# Changing a minibinder against lumazine-binding protein

The target is lumazine-binding protein from Pseudomonadota: MTQTQAVTALIDDYFNLAYEPKSRDFDTIFHPSCLIQWVDEGQLRTLSSQEYAALINGRQSPRSTGAPRDEAILSMAHVSDGLSTATVRVRIGNKLFNDHFVMHKIEGSWLIATKASAVVRTFD

The starting binder is: MKVEKETISKNGEFVIVRIDVKGYSKEEIKELAKEQLEKRKKELGEKYPNANAEYDKKRNRIIVVLEK

Backbone model:
Amino acid sequence: MTQTQAVTALIDDYFNLAYEPKSRDFDTIFHPSCLIQWVDEGQLRTLSSQEYAALINGRQSPRSTGAPRDEAILSMAHVSDGLSTATVRVRIGNKLFNDHFVMHKIEGSWLIATKASAVVRTFD
Amino acid sequence: MKVEKETISKNGEFVIVRIDVKGYSKEEIKELAKEQLEKRKKELGEKYPNANAEYDKKRNRIIVVLEK
């Protein structure tokens, strides 16, 4: 698998996790030291990987509510053989996000180590 | 029965085609990967000359990548 193919597979696993948490194992996608960040009302919010897993598992999944899927890889860059970044679009319920990922190859596996998110649209 | 579902991500730098397969033999997947690679190279290879196709056995899908 090329680096682009491997990173694409990781991102697609995230899309499936976000749509239905039971469809994927969180720990095969996010590194345990991953940080998840966004700005809410002018404040930087940060979740640990464990806190984010609890958030995903505690909410109504997009699948359970019948929410439509809207997903794409908008950009990707390979910084080194073991480090890539990407920007993606993903719909979660009534919100459309742009997410930026930092991904590392660790012991032969690609994992998300940073997710920075911004809401770019809210649906009624 | 055989199922083939395609998902495409693209921009000015790449085209990524994922083809989810079900009910295909190993030999049929190998041939499909070759066919899809050649199809995309003919359609897009001038703009995206660096092309590769591979089977992701873990996810049972073919991934075709074309890049500048």
């Amino acid at each position: 698998m090329t680096q682009t193919q491997a990173v694409t597979a990781l991102i697609d696993d995230y899309f499936n996790l976000a749509y239905e948490p039971k469809s994927r194992d969180f720990d095969t996608i996010f590194h345990p030291s991953c940080l998840i960040q966004w700005v809410d009302e002018g404040q930087l919010r940060t979740l640990s990987s464990q806190e984010y897993a609890a958030l995903i598992n505690g909410r109504q999944s997009p699948r359970s509510t019948g929410a439509p899927r809207d997903e794409a890889i908008l950009s990707m860059a390979h910084v080194s053989d073991g480090l890539s970044t990407a920007t993606v679009r993903v719909r979660i319920g009534n919100k459309l996000f742009n997410d930026h990922f930092v991904m590392h190859k660790i012991e032969g596996s690609w994992l998300i180590a940073t997710k920075a998110s911004a809401v770019v649209r809210t649906f009624d | 029965m055989k199922v083939e579902k395609e998902t495409i991500s693209k921009n000015g730098e790449f085209v990524i085609v994922r083809i989810d397969v079900k009910g295909y033999s190993k030999e049929e997947i190998k041939e499909l990967a070759k066919e899809q690679l050649e199809k995309r190279k003919k359609e897009l290879g001038e703009k995206y000359p660096n092309a590769n196709a591979e089977y992701d056995k873990k996810r049972n899908r073919i991934i075709v990548v074309l890049e500048k």

All structures and binding effects here are predictions, not laboratory measurements.

1. Problem: In the starting binder, our first reference, Ile16 on strand 2 rests against target Thr4, and Glu54 on strand 3 hydrogen-bonds to target Met1's backbone. Is the Ile16Lys, Glu54Trp mutant predicted to bind better? Solution: No, far worse, with no reliable docked position. A new charge or a bulky ring could be responsible.

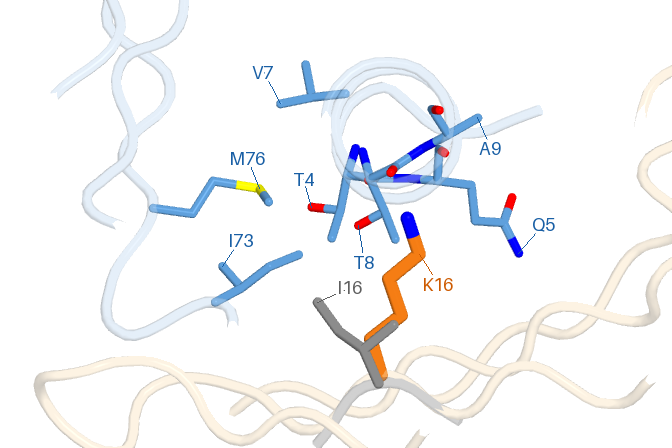
Ile16Lys, overlaid on the reference pose near target Thr4 and Thr8, with the old side chain gray, the new orange and the target blue. These views use one predicted model apiece and draw its polar contacts as dashes; some don't hold up in repeat predictions, and the text doesn't count them.

2. Problem: Binder Arg18, on strand 2, forms a salt bridge with target Asp12. Would Arg18Lys hurt the binder's grip? Solution: Yes, the prediction is much poorer, and the pose becomes uncertain. Lysine keeps the charge, so arginine's reach and forked hydrogen-bonding tip probably matter.

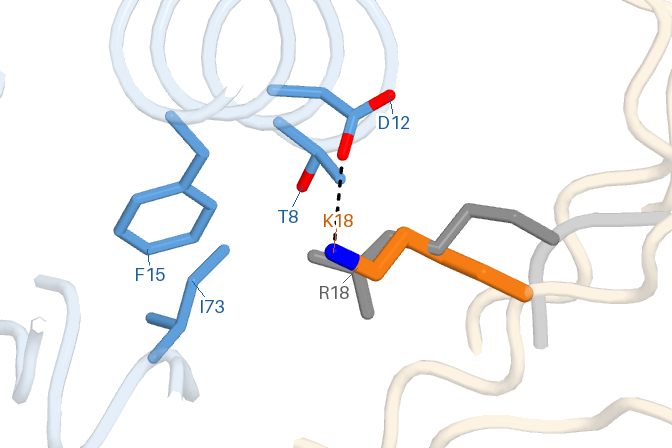
Arg18Lys near target Asp12 and Phe15.

3. Problem: Binder Glu54 holds target Met1, while Ile63 on strand 4 touches target Gln5 and shares a backbone hydrogen bond with it. Is the Glu54Asp, Ile63Met mutant going to bind worse? Solution: No, it is predicted to bind better and becomes the reference. Both positions keep their contacts, and Met63 also reaches target Thr8, though binder Phe14 and Ile16 lose contacts. Flexible methionine may fit the helix better, but this mutant cannot separate the changes.

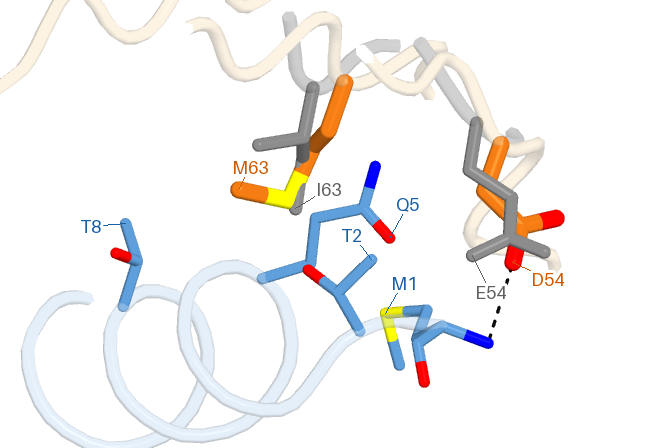
Ile63Met and Glu54Asp beside target Met1, Gln5 and Thr8.

4. Problem: Ser9, in a binder loop, has no lasting target contact. What's the likely effect of Ser9Tyr? Solution: A large predicted loss, with no trustworthy pose. The contacts don't explain it, though a big ring might crowd the interface.

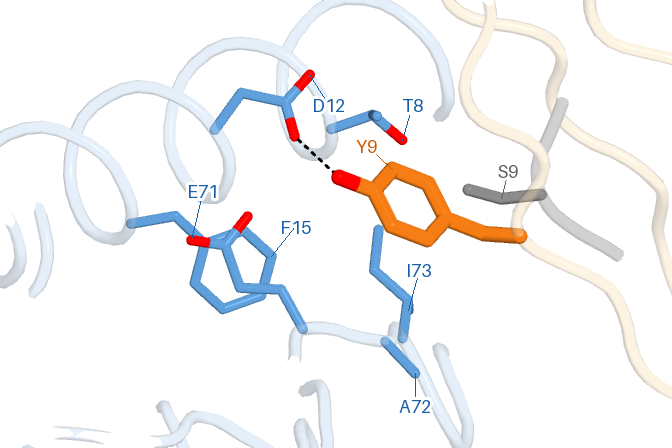
Ser9Tyr near target Glu71, Ala72 and Ile73.

5. Problem: Glu13, in the same binder loop, also lacks a steady partner. Is Glu13Gln predicted to bind better? Solution: Yes, and the change is kept. Gln13 hydrogen-bonds to target Met76's backbone. A neutral amide can donate hydrogen bonds where a carboxylate cannot, which may explain the gain.

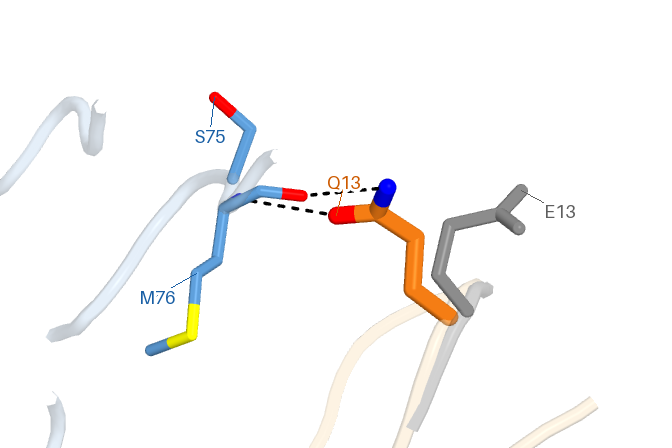
Glu13Gln beside target Ser75 and Met76.

6. Problem: Binder Val65, on strand 4, sits against target Thr4 and Gln5. Would Val65Ala hurt the grip? Solution: No, predicted binding improves greatly, making this the reference. Ala65 touches only Gln5, but binder Lys5 now forms salt bridges with target Asp12 and Glu71, and binder Thr7 meets target Ile73. Despite some contacts lost elsewhere, the smaller side chain seems to let the binder settle more favorably.

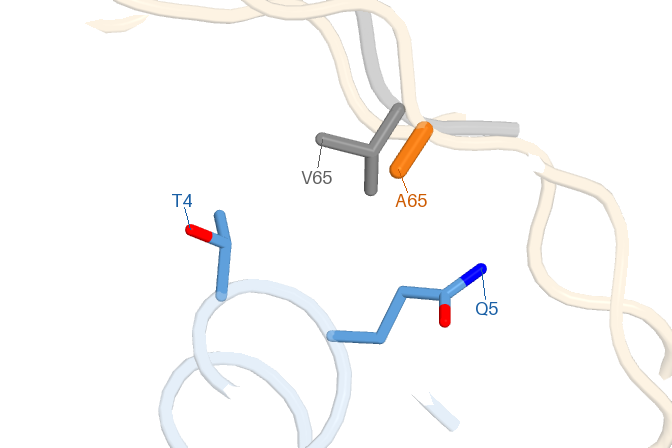
Val65Ala beside target Thr4 and Gln5.

7. Problem: In the binder loop, Lys10 lies against target Ala72 and Leu74 and pairs backbones with Ile73, while Gly12 has no steady contact. Is the Lys10Gln, Gly12Lys mutant going to bind worse? Solution: Yes, it is predicted to be worse. Neither new residue engages the target, and binder Lys5 loses both salt bridges. Either change could have reshaped the loop.

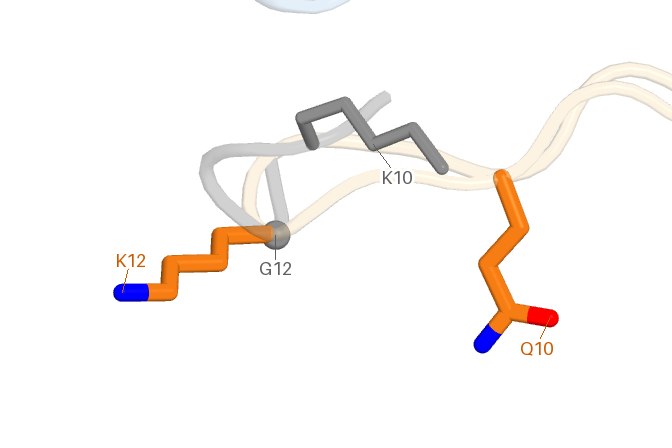
Lys10Gln and Gly12Lys, with the old binder overlaid on the new pose and no target residue near enough to draw.

8. Problem: Binder Lys10 lines the target strand, and binder Arg18 pairs with target Asp12. What's the likely effect of Lys10Glu with Arg18Lys? Solution: A large predicted loss. Lys18 still bridges to Asp12, but Glu10 disengages and binder Lys5 loses Asp12. Arg18Lys was already costly alone, so the charge reversal's share is unclear.

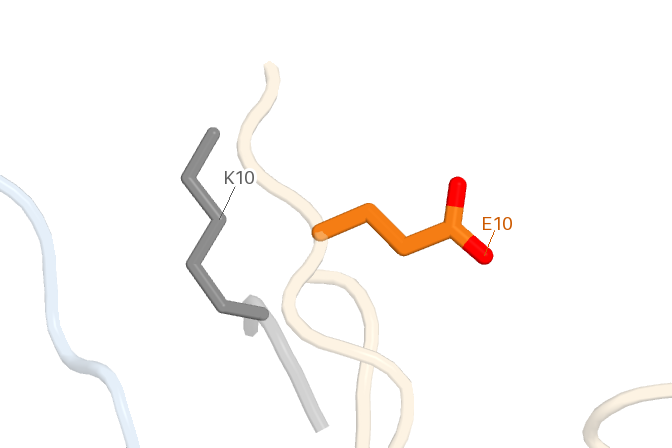
Lys10Glu, with the old binder overlaid on the new pose and no target residue within drawing range.

9. Problem: Binder Lys5, on strand 1, bridges target Asp12 and Glu71. Is Lys5Glu predicted to bind better? Solution: No, far worse. Glu5 finds no steady partner, and binder Thr7 leaves target Ile73. The two target acids probably repel a third.

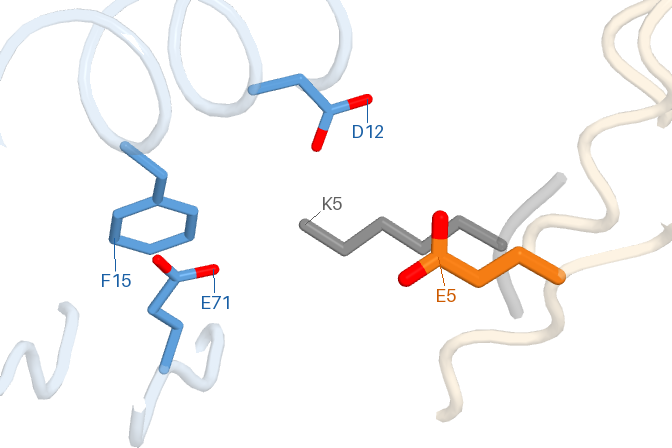
Lys5Glu near target Asp12 and Glu71.

10. Problem: On binder strand 4, Arg61 forms a salt bridge with target Asp12, and Ala65 touches target Gln5. Would Arg61Tyr with Ala65Leu hurt the grip? Solution: Yes, predicted binding falls sharply. Tyr61 only grazes target Ala9. Leu65 touches target Thr2, Thr4 and Gln5, but binder Asp54 loses Gln5. The missing charge, the added bulk or both may be responsible.

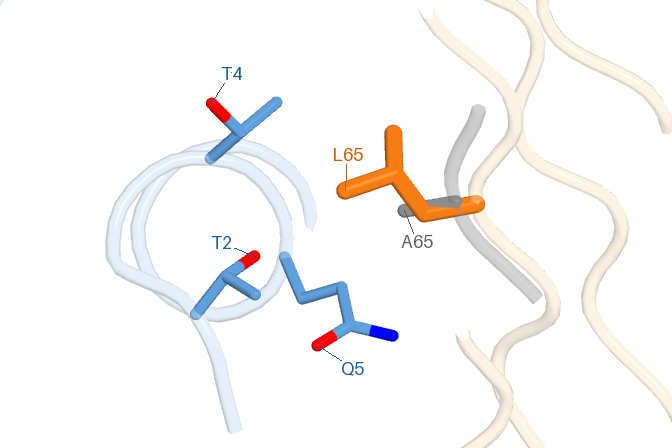
Ala65Leu beside target Thr2, Thr4 and Gln5.

11. Problem: Binder Asp56, on strand 3, rests on target Met1, and Lys58 in the next loop brushes target Thr28. Is the Asp56Glu, Lys58Asn mutant going to bind worse? Solution: Yes, much worse in the prediction. Glu56 keeps Met1 and Asn58 makes no steady contact, while the distant binder residues Lys5, Thr7 and Lys10 each lose a contact. The local changes explain little.

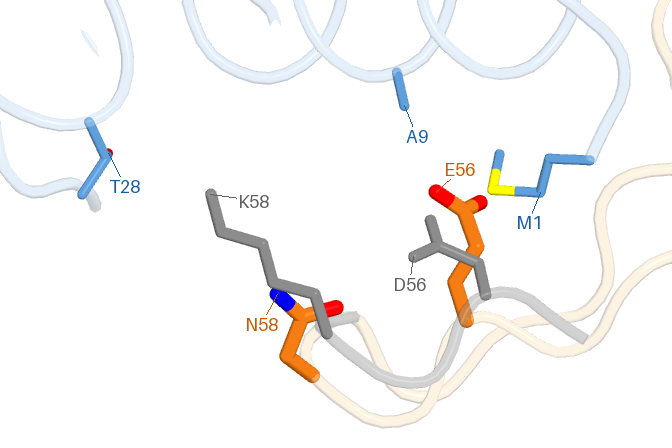
Asp56Glu and Lys58Asn near target Met1, Ala9 and Thr28.

12. Problem: Binder Asp56 contacts Met1, the first residue of the target chain. What's the likely effect of Asp56Asn alone? Solution: A large predicted loss. Asn56 lets go of Met1, and the binder loop's backbone pairing with the target strand shifts. The two side chains are similar in size, suggesting that the charge matters.

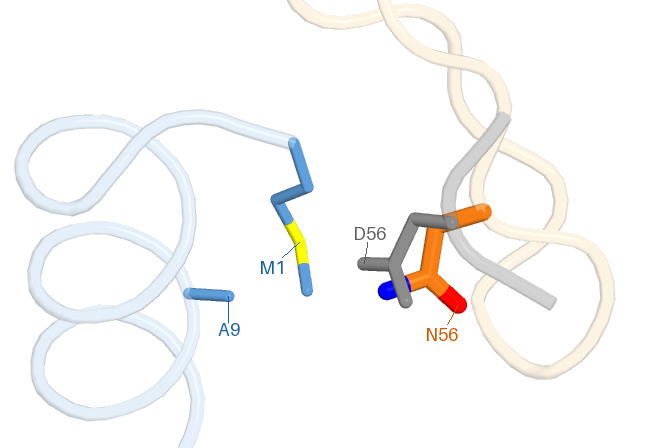
Asp56Asn near target Met1 and Ala9.

13. Problem: Binder Ile16 now sits against target Thr8. Is Ile16Thr predicted to bind better? Solution: No, far worse. Thr16 still touches Thr8, but binder Lys5 and Thr7 lose their partners. A smaller, more polar residue may support the helix less well.

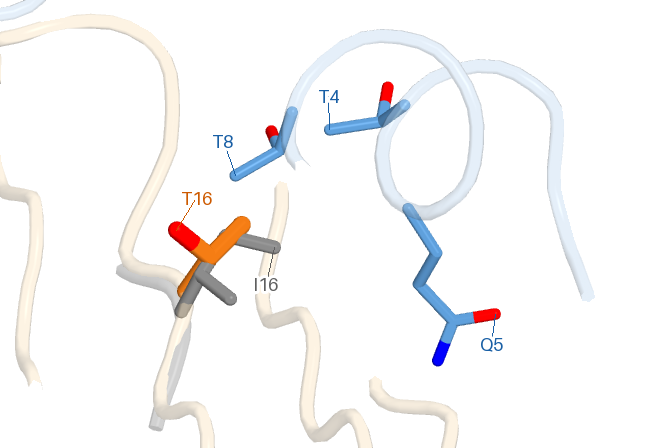
Ile16Thr beside target Thr4, Gln5 and Thr8.

14. Problem: Binder Phe14, on strand 2, nestles among target Thr4, Ile73 and Met76. Would Phe14Ser hurt the grip? Solution: Yes, predicted binding weakens greatly. Ser14 only just reaches Thr4, and the binder's Lys5 salt bridges disappear. Serine probably leaves a largely hydrophobic patch unfilled.

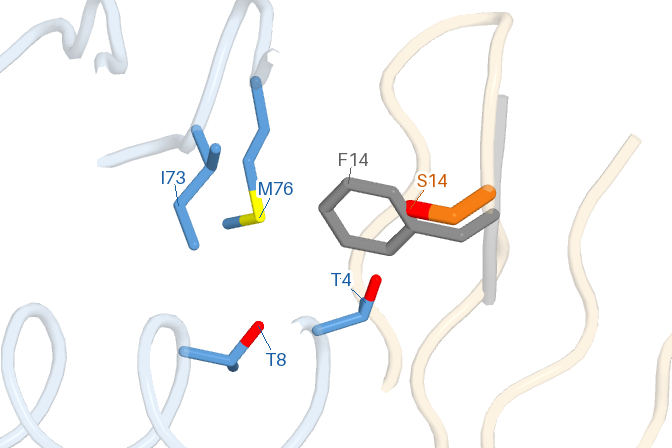
Phe14Ser among target Thr4, Ile73 and Met76.

15. Problem: Binder Gln13 hydrogen-bonds to target Met76's backbone. Is Gln13Tyr going to bind worse? Solution: Yes, it is predicted to be worse. Tyr13 leans on target Ser75 instead, and binder Lys5 and Thr7 lose their contacts. Ring packing apparently cannot replace a well-placed amide.

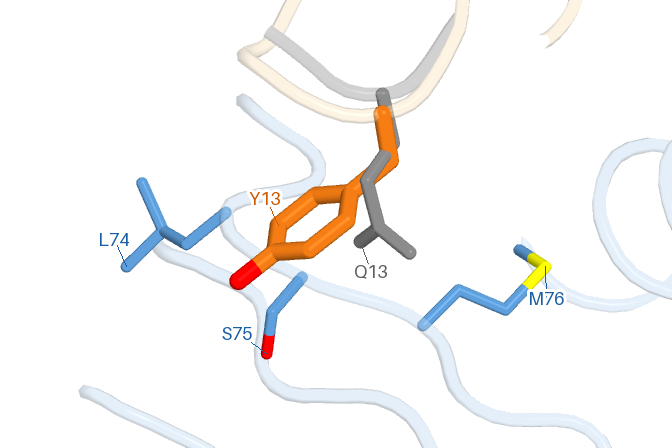
Gln13Tyr beside target Leu74, Ser75 and Met76.

16. Problem: Binder Asp54 now touches target Met1 and Gln5 and hydrogen-bonds to Gln5. What's the likely effect of Asp54Glu? Solution: A predicted loss. Glu54 bonds to Met1's backbone and gives up Gln5, although binder Asn52 picks up bonds to it. The shorter acid seems better placed here, which suggests it contributed to mutant 3.

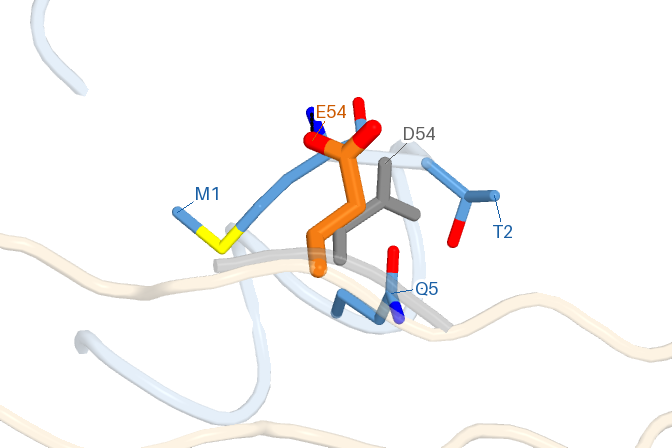
Asp54Glu beside target Met1, Thr2 and Gln5.

17. Problem: On binder strand 3, Asn52 touches target Thr2 and Asp56 touches target Met1. Is the Asn52His, Asp56Pro mutant predicted to bind better? Solution: No, far worse, with no dependable pose. Proline removes a charge and can disrupt a strand, but histidine may contribute too.

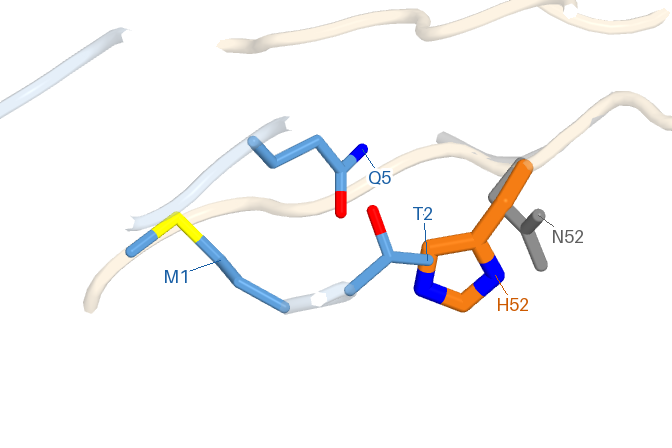
Asn52His, overlaid on the reference pose near target Met1, Thr2 and Gln5.

The best design is mutant 6, which carries Glu13Gln, Glu54Asp, Ile63Met and Val65Ala. It is predicted to bind far better than the start, with a confidently modelled interface.

Its sequence is: MKVEKETISKNGQFVIVRIDVKGYSKEEIKELAKEQLEKRKKELGEKYPNANADYDKKRNRIMVALEK

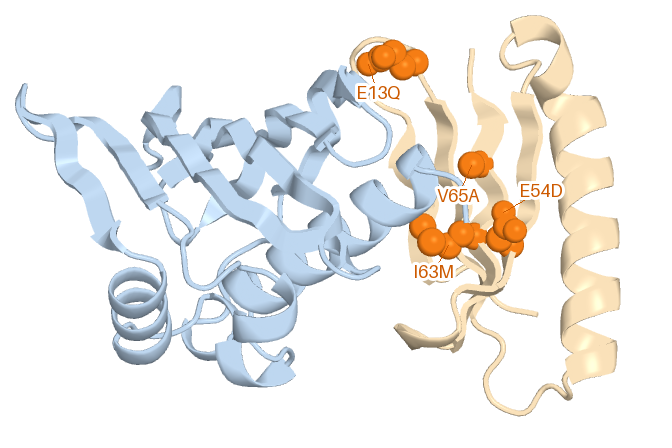
The final complex, with the target pale blue, the binder pale orange and the changed side chains as orange spheres.

So what does this target want? The predictions favor positive charge facing its acids: binder Lys5, Arg18 and Arg61 around target Asp12, with Lys5 also reaching Glu71, and the untested Arg59 at target Asp13. Along the target's first helix, they favor hydrophobic residues of the right size: Phe14 between the helix and the target strand, Ile16 and Met63 at target Thr8, and a small Ala65 at target Gln5.

Near target Met1, the favored binder residues are the short acids Asp54 and Asp56. Along the target strand, the preferred binder loop pairs backbones through Lys10 and Asn11 and offers Gln13's amide to target Met76.

The predictions argue against an acid at binder position 5, lysine at 18, small polar residues at 14 or 16, and tyrosine at 9 or 13. They also discourage extra bulk at 65, a longer acid at 54 and removal of the charge at 56.